Q: The target is a bacterial KTSC domain-containing protein: MKMLIAFGLLFSTPLYADEVDSSIYNCTHKDTSLVRQVMITHQYPGCHVTYIKADETGNKTSKVLWRAQKSTNYCDNKGFDFVEETLQKKYGWVCVDDKNK

The starting binder is a nanobody, numbered sequentially along its chain: QVQLVESGGGLVQPGGRLRLSCAASGFKFKPLGMQWYRQSPGTERELVAAINFLGGDTDYGDSVKGRFTISRDNAKTTVYLEMNSLKPEDTATYYCSAFDPMGDYWGRGTQVTVSS

Predicted complex (target, then binder):
């Protein structure tokens, strides 16, 4: 039928490689069953920090809060400060770094 | 206790202009951003415009780019939607929404009708 299976890998992964180096915080809160995530994505030489909200029906919305074109440390600092100072200290979320998958 | 109140909707002729306002109150801390959505009967709610309070970035739906502008009052949790070159397809209920760590907050909506 279709003999394109063997070579699809050559054309199907341009954006995937750029998004591989991401750190994810998973955040929960005692006063709600809702979940939040903060994703810090390095796309050399730049980066972005994405805030992800899941509602009760499982629908996710996301927003890029910060980005930089020529620094990855910018997003590391902004993302960590947002998790620690805003989500945890101000709003009482408990966030865990999901490095180990 | 959180309230989002939209105003400024109405009936306008094609090619006309309107300015919507959304005043937010009751937040313990300023939200992370605010957005405008719209919905016509029988359709899903769609994003019209968004403004991020942290970096100041704005975003627009493809059908309104170049015609609509979102802005904020620096001193208040208030956003505006300036709508120019209005078309009949812009007829909808326009909803204000606030992006906040603790919840999803929506206004009741304001009707915009573009008709001859």
């Amino acid at each position: 039928m279709k003999m394109l299976i063997a070579f699809g890998l050559l054309f199907s992964t341009p954006l995937y490689a750029d998004e591989v180096d991401s750190s994810i915080y998973n955040c929960t809160h005692k006063d709600t069953s809702l979940v939040r995530q903060v994703m810090i994505t390095h796309q050399y030489p730049g980066c972005h920090v994405t805030y992800i909200k899941a509602d009760e029906t499982g629908n996710k919305t996301s927003k890029v809060l910060w980005r930089a074109q020529k620094s990855t440390n910018y997003c590391d600092n902004k993302g960590f400060d947002f998790v620690e100072e805003t989500l945890q200290k101000k709003y009482g979320w408990v966030c865990v770094d999901d490095k180990n998958k | 206790q959180v309230q989002l109140v939209e105003s400024g909707g109405g009936l306008v002729q094609p090619g006309g202009r309107l300015r919507l306002s959304c005043a937010a109150s009751g937040f313990k801390f300023k939200p992370l951003g605010m957005q405008w959505y719209r919905q016509s009967p029988g359709t899903e709610r769609e994003l019209v415009a968004a403004i991020n309070f942290l970096g100041g970035d704005t975003d627009y739906g493809d059908s309104v780019k170049g015609r609509f502008t979102i802005s904020r009052d620096n001193a208040k949790t208030t956003v505006y939607l300036e709508m120019n070159s209005l078309k009949p397809e812009d007829t909808a209920t326009y909803y204000c929404s606030a992006f906040d760590p603790m919840g999803d907050y929506w206004g009741r909506g304001t009707q915009v009708t573009v008709s001859s």

How does it sit?

A: All structures and outcomes here are computed predictions, not measurements. In the binder's CDR1, Phe29 lies against target Lys90 and Tyr91, and Leu32 against Tyr51 and Phe82. In CDR2, Asn52 hydrogen-bonds to the target backbone at Val64 and Leu65, while Leu54 touches Leu65, Trp66 and Phe82. CDR3 runs from target Tyr51 and Lys63 across to His29, Tyr91 and Trp93, and its Asp104 forms a salt bridge with target Lys53.

Q: What does mutating aspartate 100 to proline in CDR3 do?

A: Predicted affinity is far lower. Asp100 makes a backbone hydrogen bond to target Lys53, whereas the variant has no reliable pose. Proline restricts the backbone and may distort the loop.

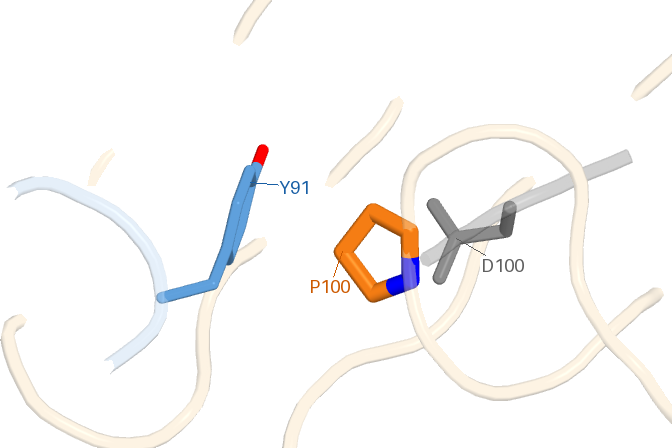
Aspartate 100 to proline near target Tyr91, with the old side chain gray, the new orange and target residues blue. In every panel, a dashed line is a polar contact in that particular model; some don't hold up in repeat predictions, and the text doesn't count them.

Q: And phenylalanine 99 to glycine?

A: It ranks far lower. The ring rests against target Tyr51, Lys53 and Lys63, and without it the model cannot place the binder confidently. Glycine probably leaves a gap and loosens CDR3.

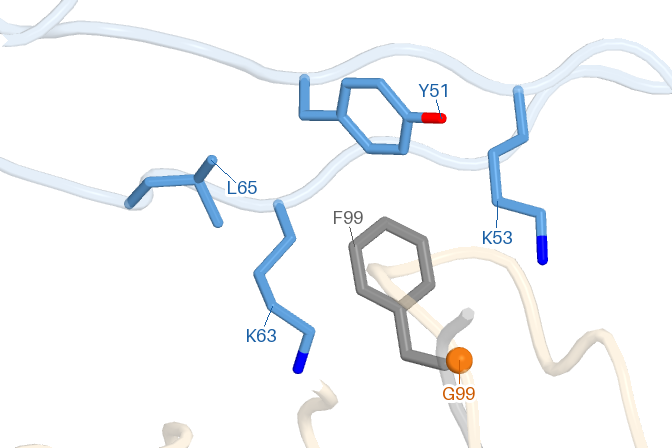
Phenylalanine 99 to glycine, overlaid on the earlier pose, with target Tyr51, Lys53, Lys63 and Leu65.

Q: What about asparagine 52 to leucine with glycine 103 to glutamine?

A: The ranking hardly moves, so the baseline stays. Leu52 trades hydrogen bonds to the target backbone for packing against Lys63 and Leu65. Gln103 only grazes target Lys53, to which glycine's backbone was bonded, and binder Leu54 loses Leu65. Gains and losses may cancel.

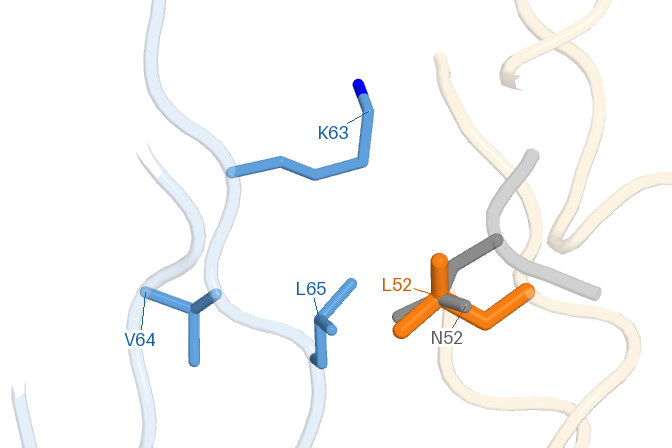
Asparagine 52 to leucine beside target Lys63, Val64 and Leu65.

Q: Phenylalanine 29 to alanine, in CDR1?

A: This is more likely to bind, by the model, and becomes the baseline. Alanine gives up target Lys90 but keeps Tyr91 and adds a backbone hydrogen bond to it. Binder Lys28 also reaches Tyr91, and Gly55 bonds to Leu65's backbone, though binder residues 99, 100 and 103 lose contacts with Lys53. The smaller side chain may let the loop settle closer.

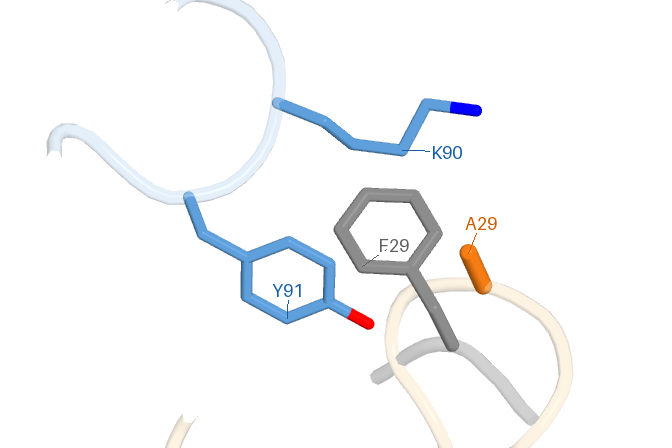
Phenylalanine 29 to alanine beside target Lys90 and Tyr91.

Q: Asparagine 52 to serine together with methionine 102 to phenylalanine?

A: The pair ranks lower. Ser52 bonds to the backbone of target Leu65 but not Val64, and Phe102 touches His29, Tyr91 and Trp93, as methionine does. Binder Asp59 gains a salt bridge to Arg67, but CDR1 loses Lys28's packing and Ala29's hydrogen bond at Tyr91. This step alone cannot assign blame.

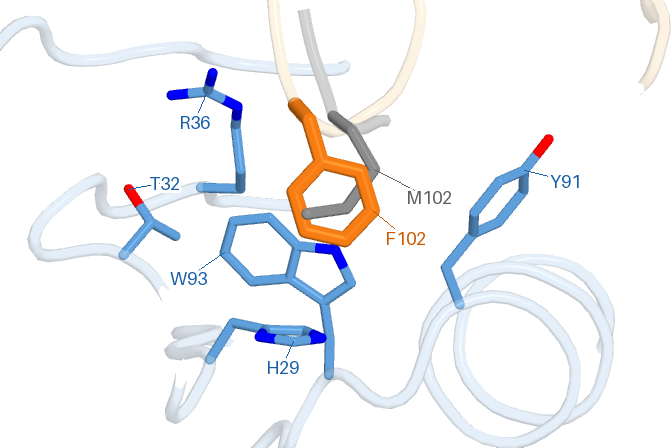
Methionine 102 to phenylalanine among target His29, Arg36, Tyr91 and Trp93.

Q: Lysine 28 to proline, with alanine 29 to phenylalanine?

A: That is predicted to weaken binding greatly. Both baseline residues touch target Tyr91, and no dependable pose remains. Since the starting design accommodates Phe29, proline's rigidity is a suspect, though it is not tested alone.

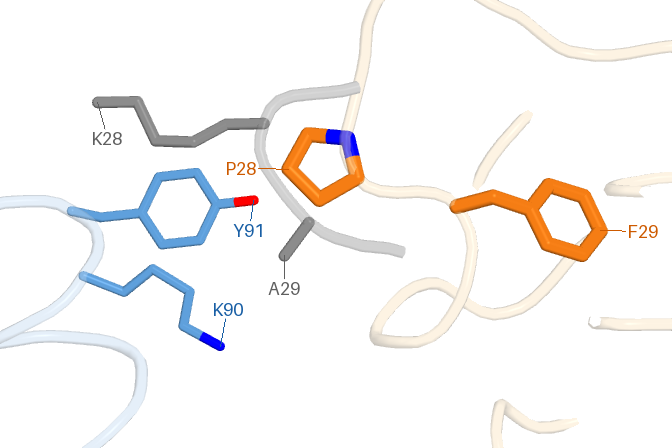
Lysine 28 to proline and alanine 29 to phenylalanine, overlaid on the earlier pose, with target Lys90 and Tyr91.

Q: How does asparagine 52 to serine fare by itself?

A: Predicted affinity is higher, and Ser52 joins the baseline. It keeps the packing and backbone bond at target Leu65 while dropping Val64, which binder Asp57 now touches. Ala29's hydrogen bond goes. A smaller polar residue may fit this strand better, and the earlier pair's setback appears tied to Phe102 in that setting.

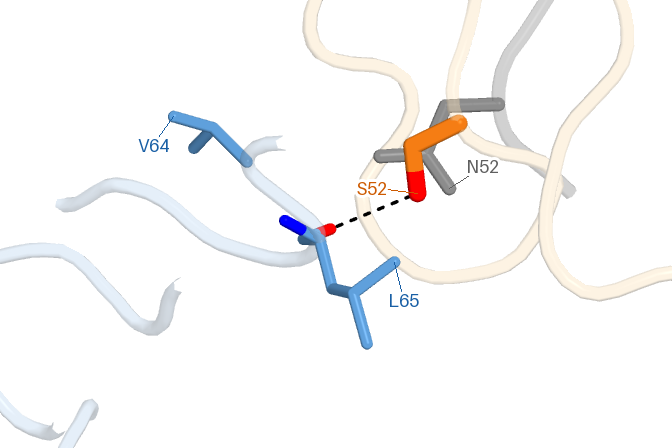
Asparagine 52 to serine beside target Val64 and Leu65.

Q: Leucine 32 to arginine, plus glycine 103 to serine?

A: The design is much less likely to bind, by the model, and its placement is uncertain. Leu32 sits against target Tyr51 and Phe82, while Gly103 only brushes Arg36. Burying a charge among aromatic rings is a plausible cause, but serine may contribute.

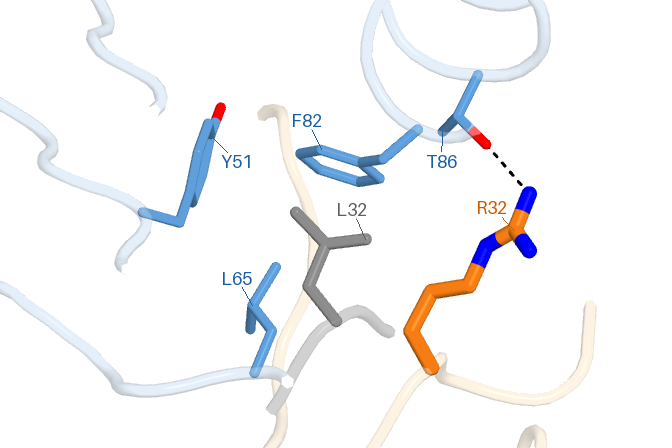
Leucine 32 to arginine near target Tyr51, Leu65, Phe82 and Thr86.

Q: Lysine 28 to tyrosine and proline 101 to aspartate?

A: Together they rank far lower, with no trustworthy pose. In the baseline, Lys28 bonds to target Lys90's backbone and touches Tyr91. Pro101 nestles against Leu87 and Tyr91, its backbone bonded to Arg36. Aspartate probably suits that nonpolar spot poorly, although either mutation could be responsible.

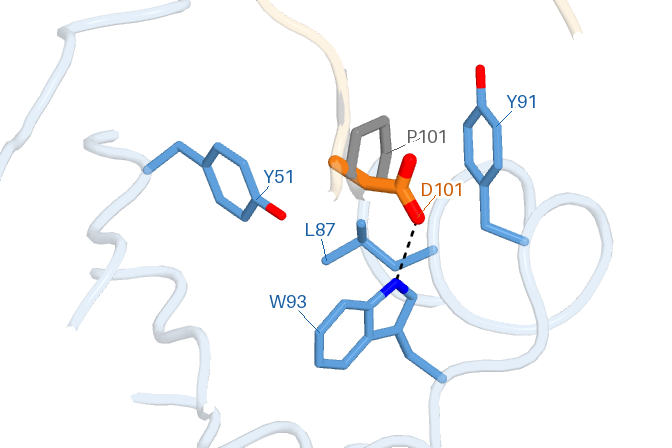
Proline 101 to aspartate near target Tyr51, Leu87, Tyr91 and Trp93.

Q: Leucine 54 to methionine, alongside aspartate 104 to asparagine?

A: Predicted affinity is essentially unchanged, and neither is kept. Methionine retains target Leu65 and Trp66 but loses Phe82. Asn104 replaces the salt bridge with hydrogen bonds to Lys53 and Ala54's backbone, and both it and binder Trp106 touch Glu56. The charge seems dispensable when other contacts compensate.

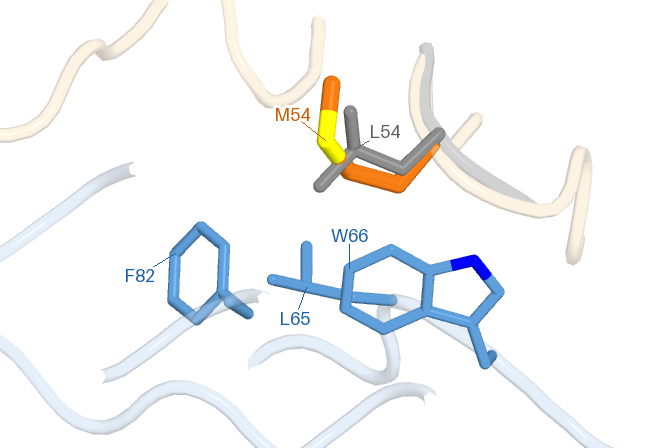
Leucine 54 to methionine beside target Leu65, Trp66 and Phe82.

Q: Glycine 56 to leucine, in CDR2?

A: This ranks much lower. Glycine skims target Leu65, leucine finds no lasting contact, and binder Asp57 loses Val64. The turn may need a backbone shape that glycine adopts most easily.

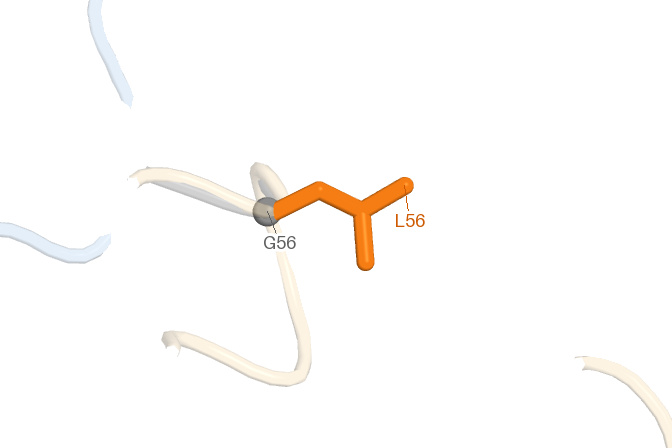
Glycine 56 to leucine, with no target residue close enough to draw.

Q: Leucine 54 to tyrosine?

A: Predicted affinity falls sharply. Tyrosine touches the same target residues, Leu65, Trp66 and Phe82, and binder Ala29 regains its hydrogen bond. However, Ser52 stops packing against Leu65 and Asp57 leaves Val64, suggesting that the ring displaces CDR2.

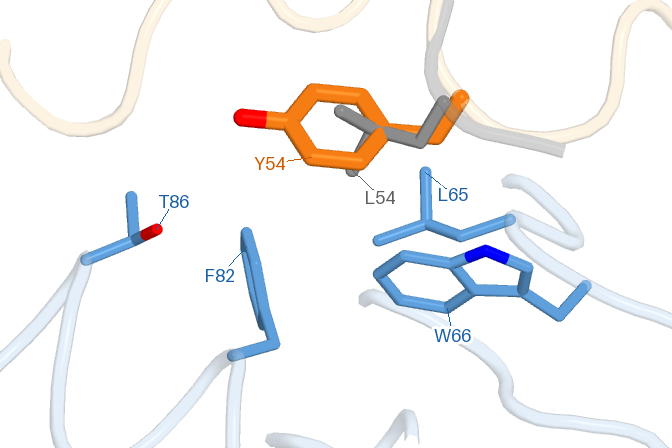
Leucine 54 to tyrosine among target Leu65, Trp66, Phe82 and Thr86.

Q: Glutamine 35 to glutamate, with leucine 54 to tryptophan?

A: The combination ranks far lower. Glu35 turns a glancing contact with target Lys63 into a salt bridge, but Trp54 leaves Leu65 and Phe82, touching Trp66 and Thr86. Tryptophan may be too bulky, though its effect is not isolated.

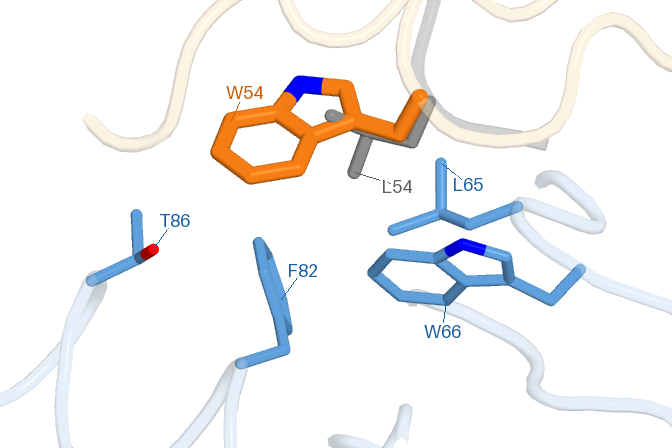
Leucine 54 to tryptophan near target Leu65, Trp66, Phe82 and Thr86.

Q: And leucine 54 to phenylalanine?

A: It is predicted to weaken binding greatly. The ring keeps target Trp66 and Phe82 but loses Leu65, while binder Ala29 recovers its bond to Tyr91. With every aromatic faring badly here, the site appears to prefer a slimmer aliphatic chain.

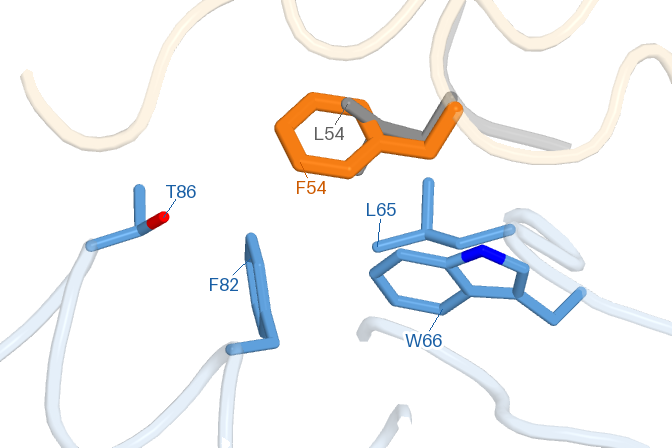
Leucine 54 to phenylalanine near target Leu65, Trp66, Phe82 and Thr86.

Q: What does leucine 32 to phenylalanine do?

A: The model makes it far less likely to bind. Phenylalanine keeps target Tyr51 and Phe82 and adds Thr86, Leu87 and Tyr91. Those contacts don't explain the drop, though crowding might.

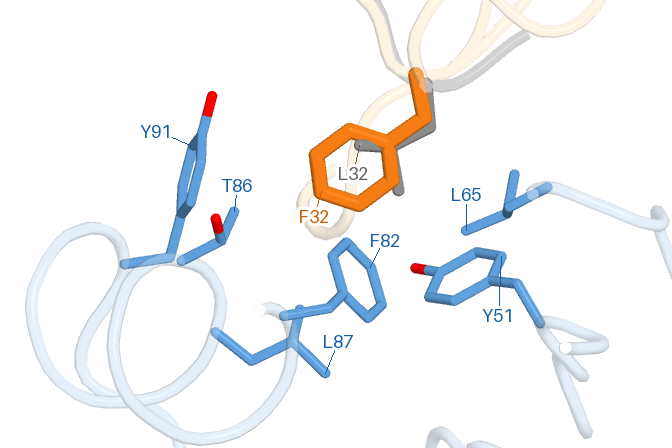
Leucine 32 to phenylalanine among target Tyr51, Phe82, Thr86, Leu87 and Tyr91.

Q: Phenylalanine 99 to tyrosine?

A: It ranks about level and is not adopted. Tyrosine still lies against target Tyr51 and Lys63, though no longer Lys53. Given the glycine result, the ring seems to matter, while the hydroxyl adds little.

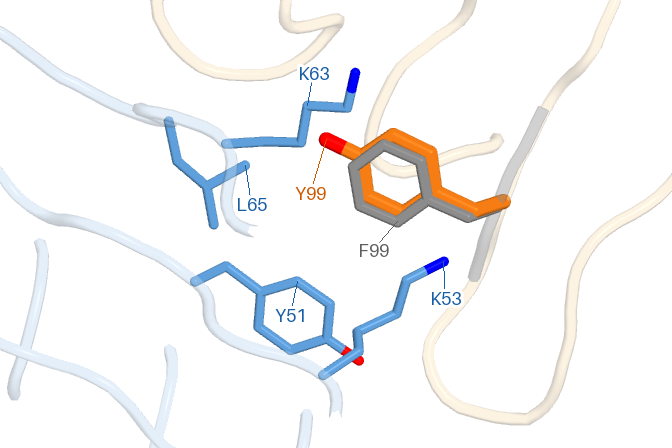
Phenylalanine 99 to tyrosine beside target Tyr51, Lys53, Lys63 and Leu65.

Q: Glycine 56 to arginine and aspartate 100 to threonine?

A: Predicted affinity is much lower. Arg56 has no stable partner, and binder Asp57 again loses target Val64. Position 100 merely shifts from grazing Tyr51 and Tyr91 to grazing Lys53. The resemblance to Leu56 points toward the lost glycine, without clearing threonine.

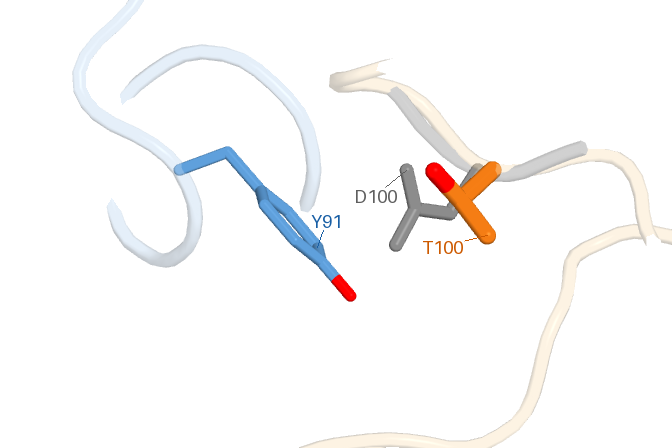
Aspartate 100 to threonine near target Tyr91.

Q: Leucine 32 to isoleucine?

A: The ranking is about the same, so leucine stays. Isoleucine keeps target Tyr51 and Phe82 and adds Leu65, while binder Asp57 and Asp59 form salt bridges with Lys63. A similarly sized aliphatic residue seems to fit, but the extra contacts bring no clear benefit.

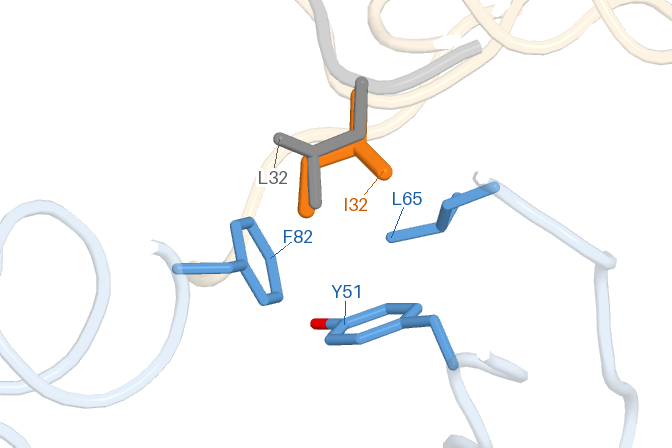
Leucine 32 to isoleucine beside target Tyr51, Leu65 and Phe82.

Q: Phenylalanine 53 to leucine with methionine 102 to phenylalanine?

A: This is predicted to strengthen binding, and both are kept. Position 53 has no persistent target contact before or after, and Phe102 keeps methionine's partners, His29, Tyr91 and Trp93. Binder Ala29 and Lys30 gain packing against Tyr91, and Lys30 a backbone hydrogen bond. Since Phe102 earlier accompanied a decline, Leu53 may help indirectly, but only the pair can be credited.

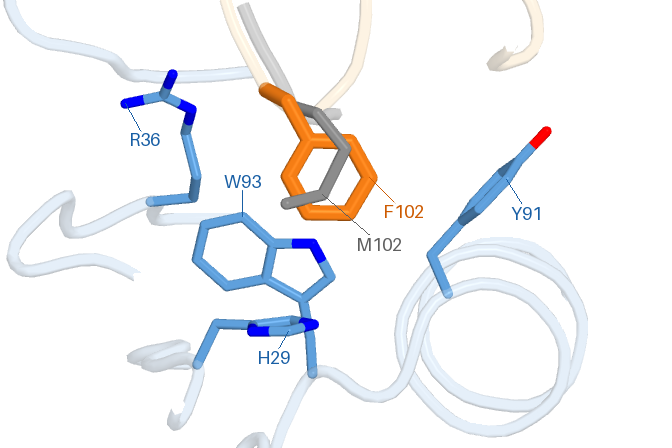
Methionine 102 to phenylalanine among target His29, Arg36, Tyr91 and Trp93.

Q: Which design is best overall?

A: That one, carrying Ala29, Ser52, Leu53 and Phe102. It ranks far higher than the start, with a confidently predicted interface.

Its sequence is: QVQLVESGGGLVQPGGRLRLSCAASGFKAKPLGMQWYRQSPGTERELVAAISLLGGDTDYGDSVKGRFTISRDNAKTTVYLEMNSLKPEDTATYYCSAFDPFGDYWGRGTQVTVSS

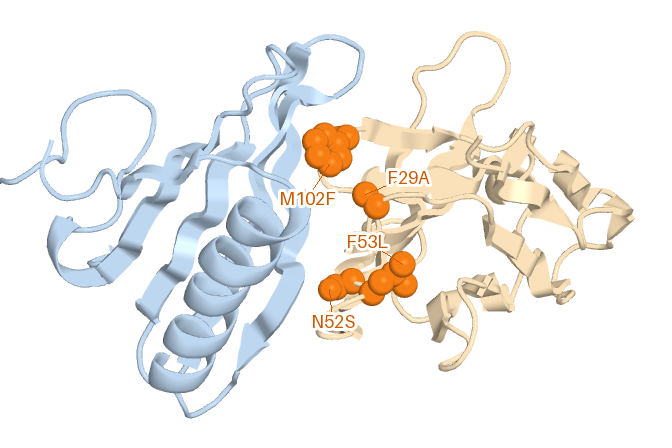
The final complex, with the target pale blue, the binder pale orange and the changed side chains as orange spheres.

Q: What does this target want from a binder?

A: The predictions favor close-fitting nonpolar side chains: leucine or isoleucine at binder position 32 against target Tyr51 and Phe82, leucine at 54 against Leu65, Trp66 and Phe82, and an aromatic ring at 99 against Tyr51 and Lys63. Around target Tyr91 they favor a small residue at 29, proline at 101 and, when paired with Leu53, phenylalanine at 102. A small polar residue at 52 suits the backbone of target Leu65, and 104 supplies a polar partner for Lys53.

They disfavor aromatics at 32 and 54, replacing Gly56, glycine at 99 and proline at 100. Charges at 32 or 101 and proline at 28 look risky, though each appears only in a pair. Extra contacts or salt bridges alone do not reliably raise predicted affinity.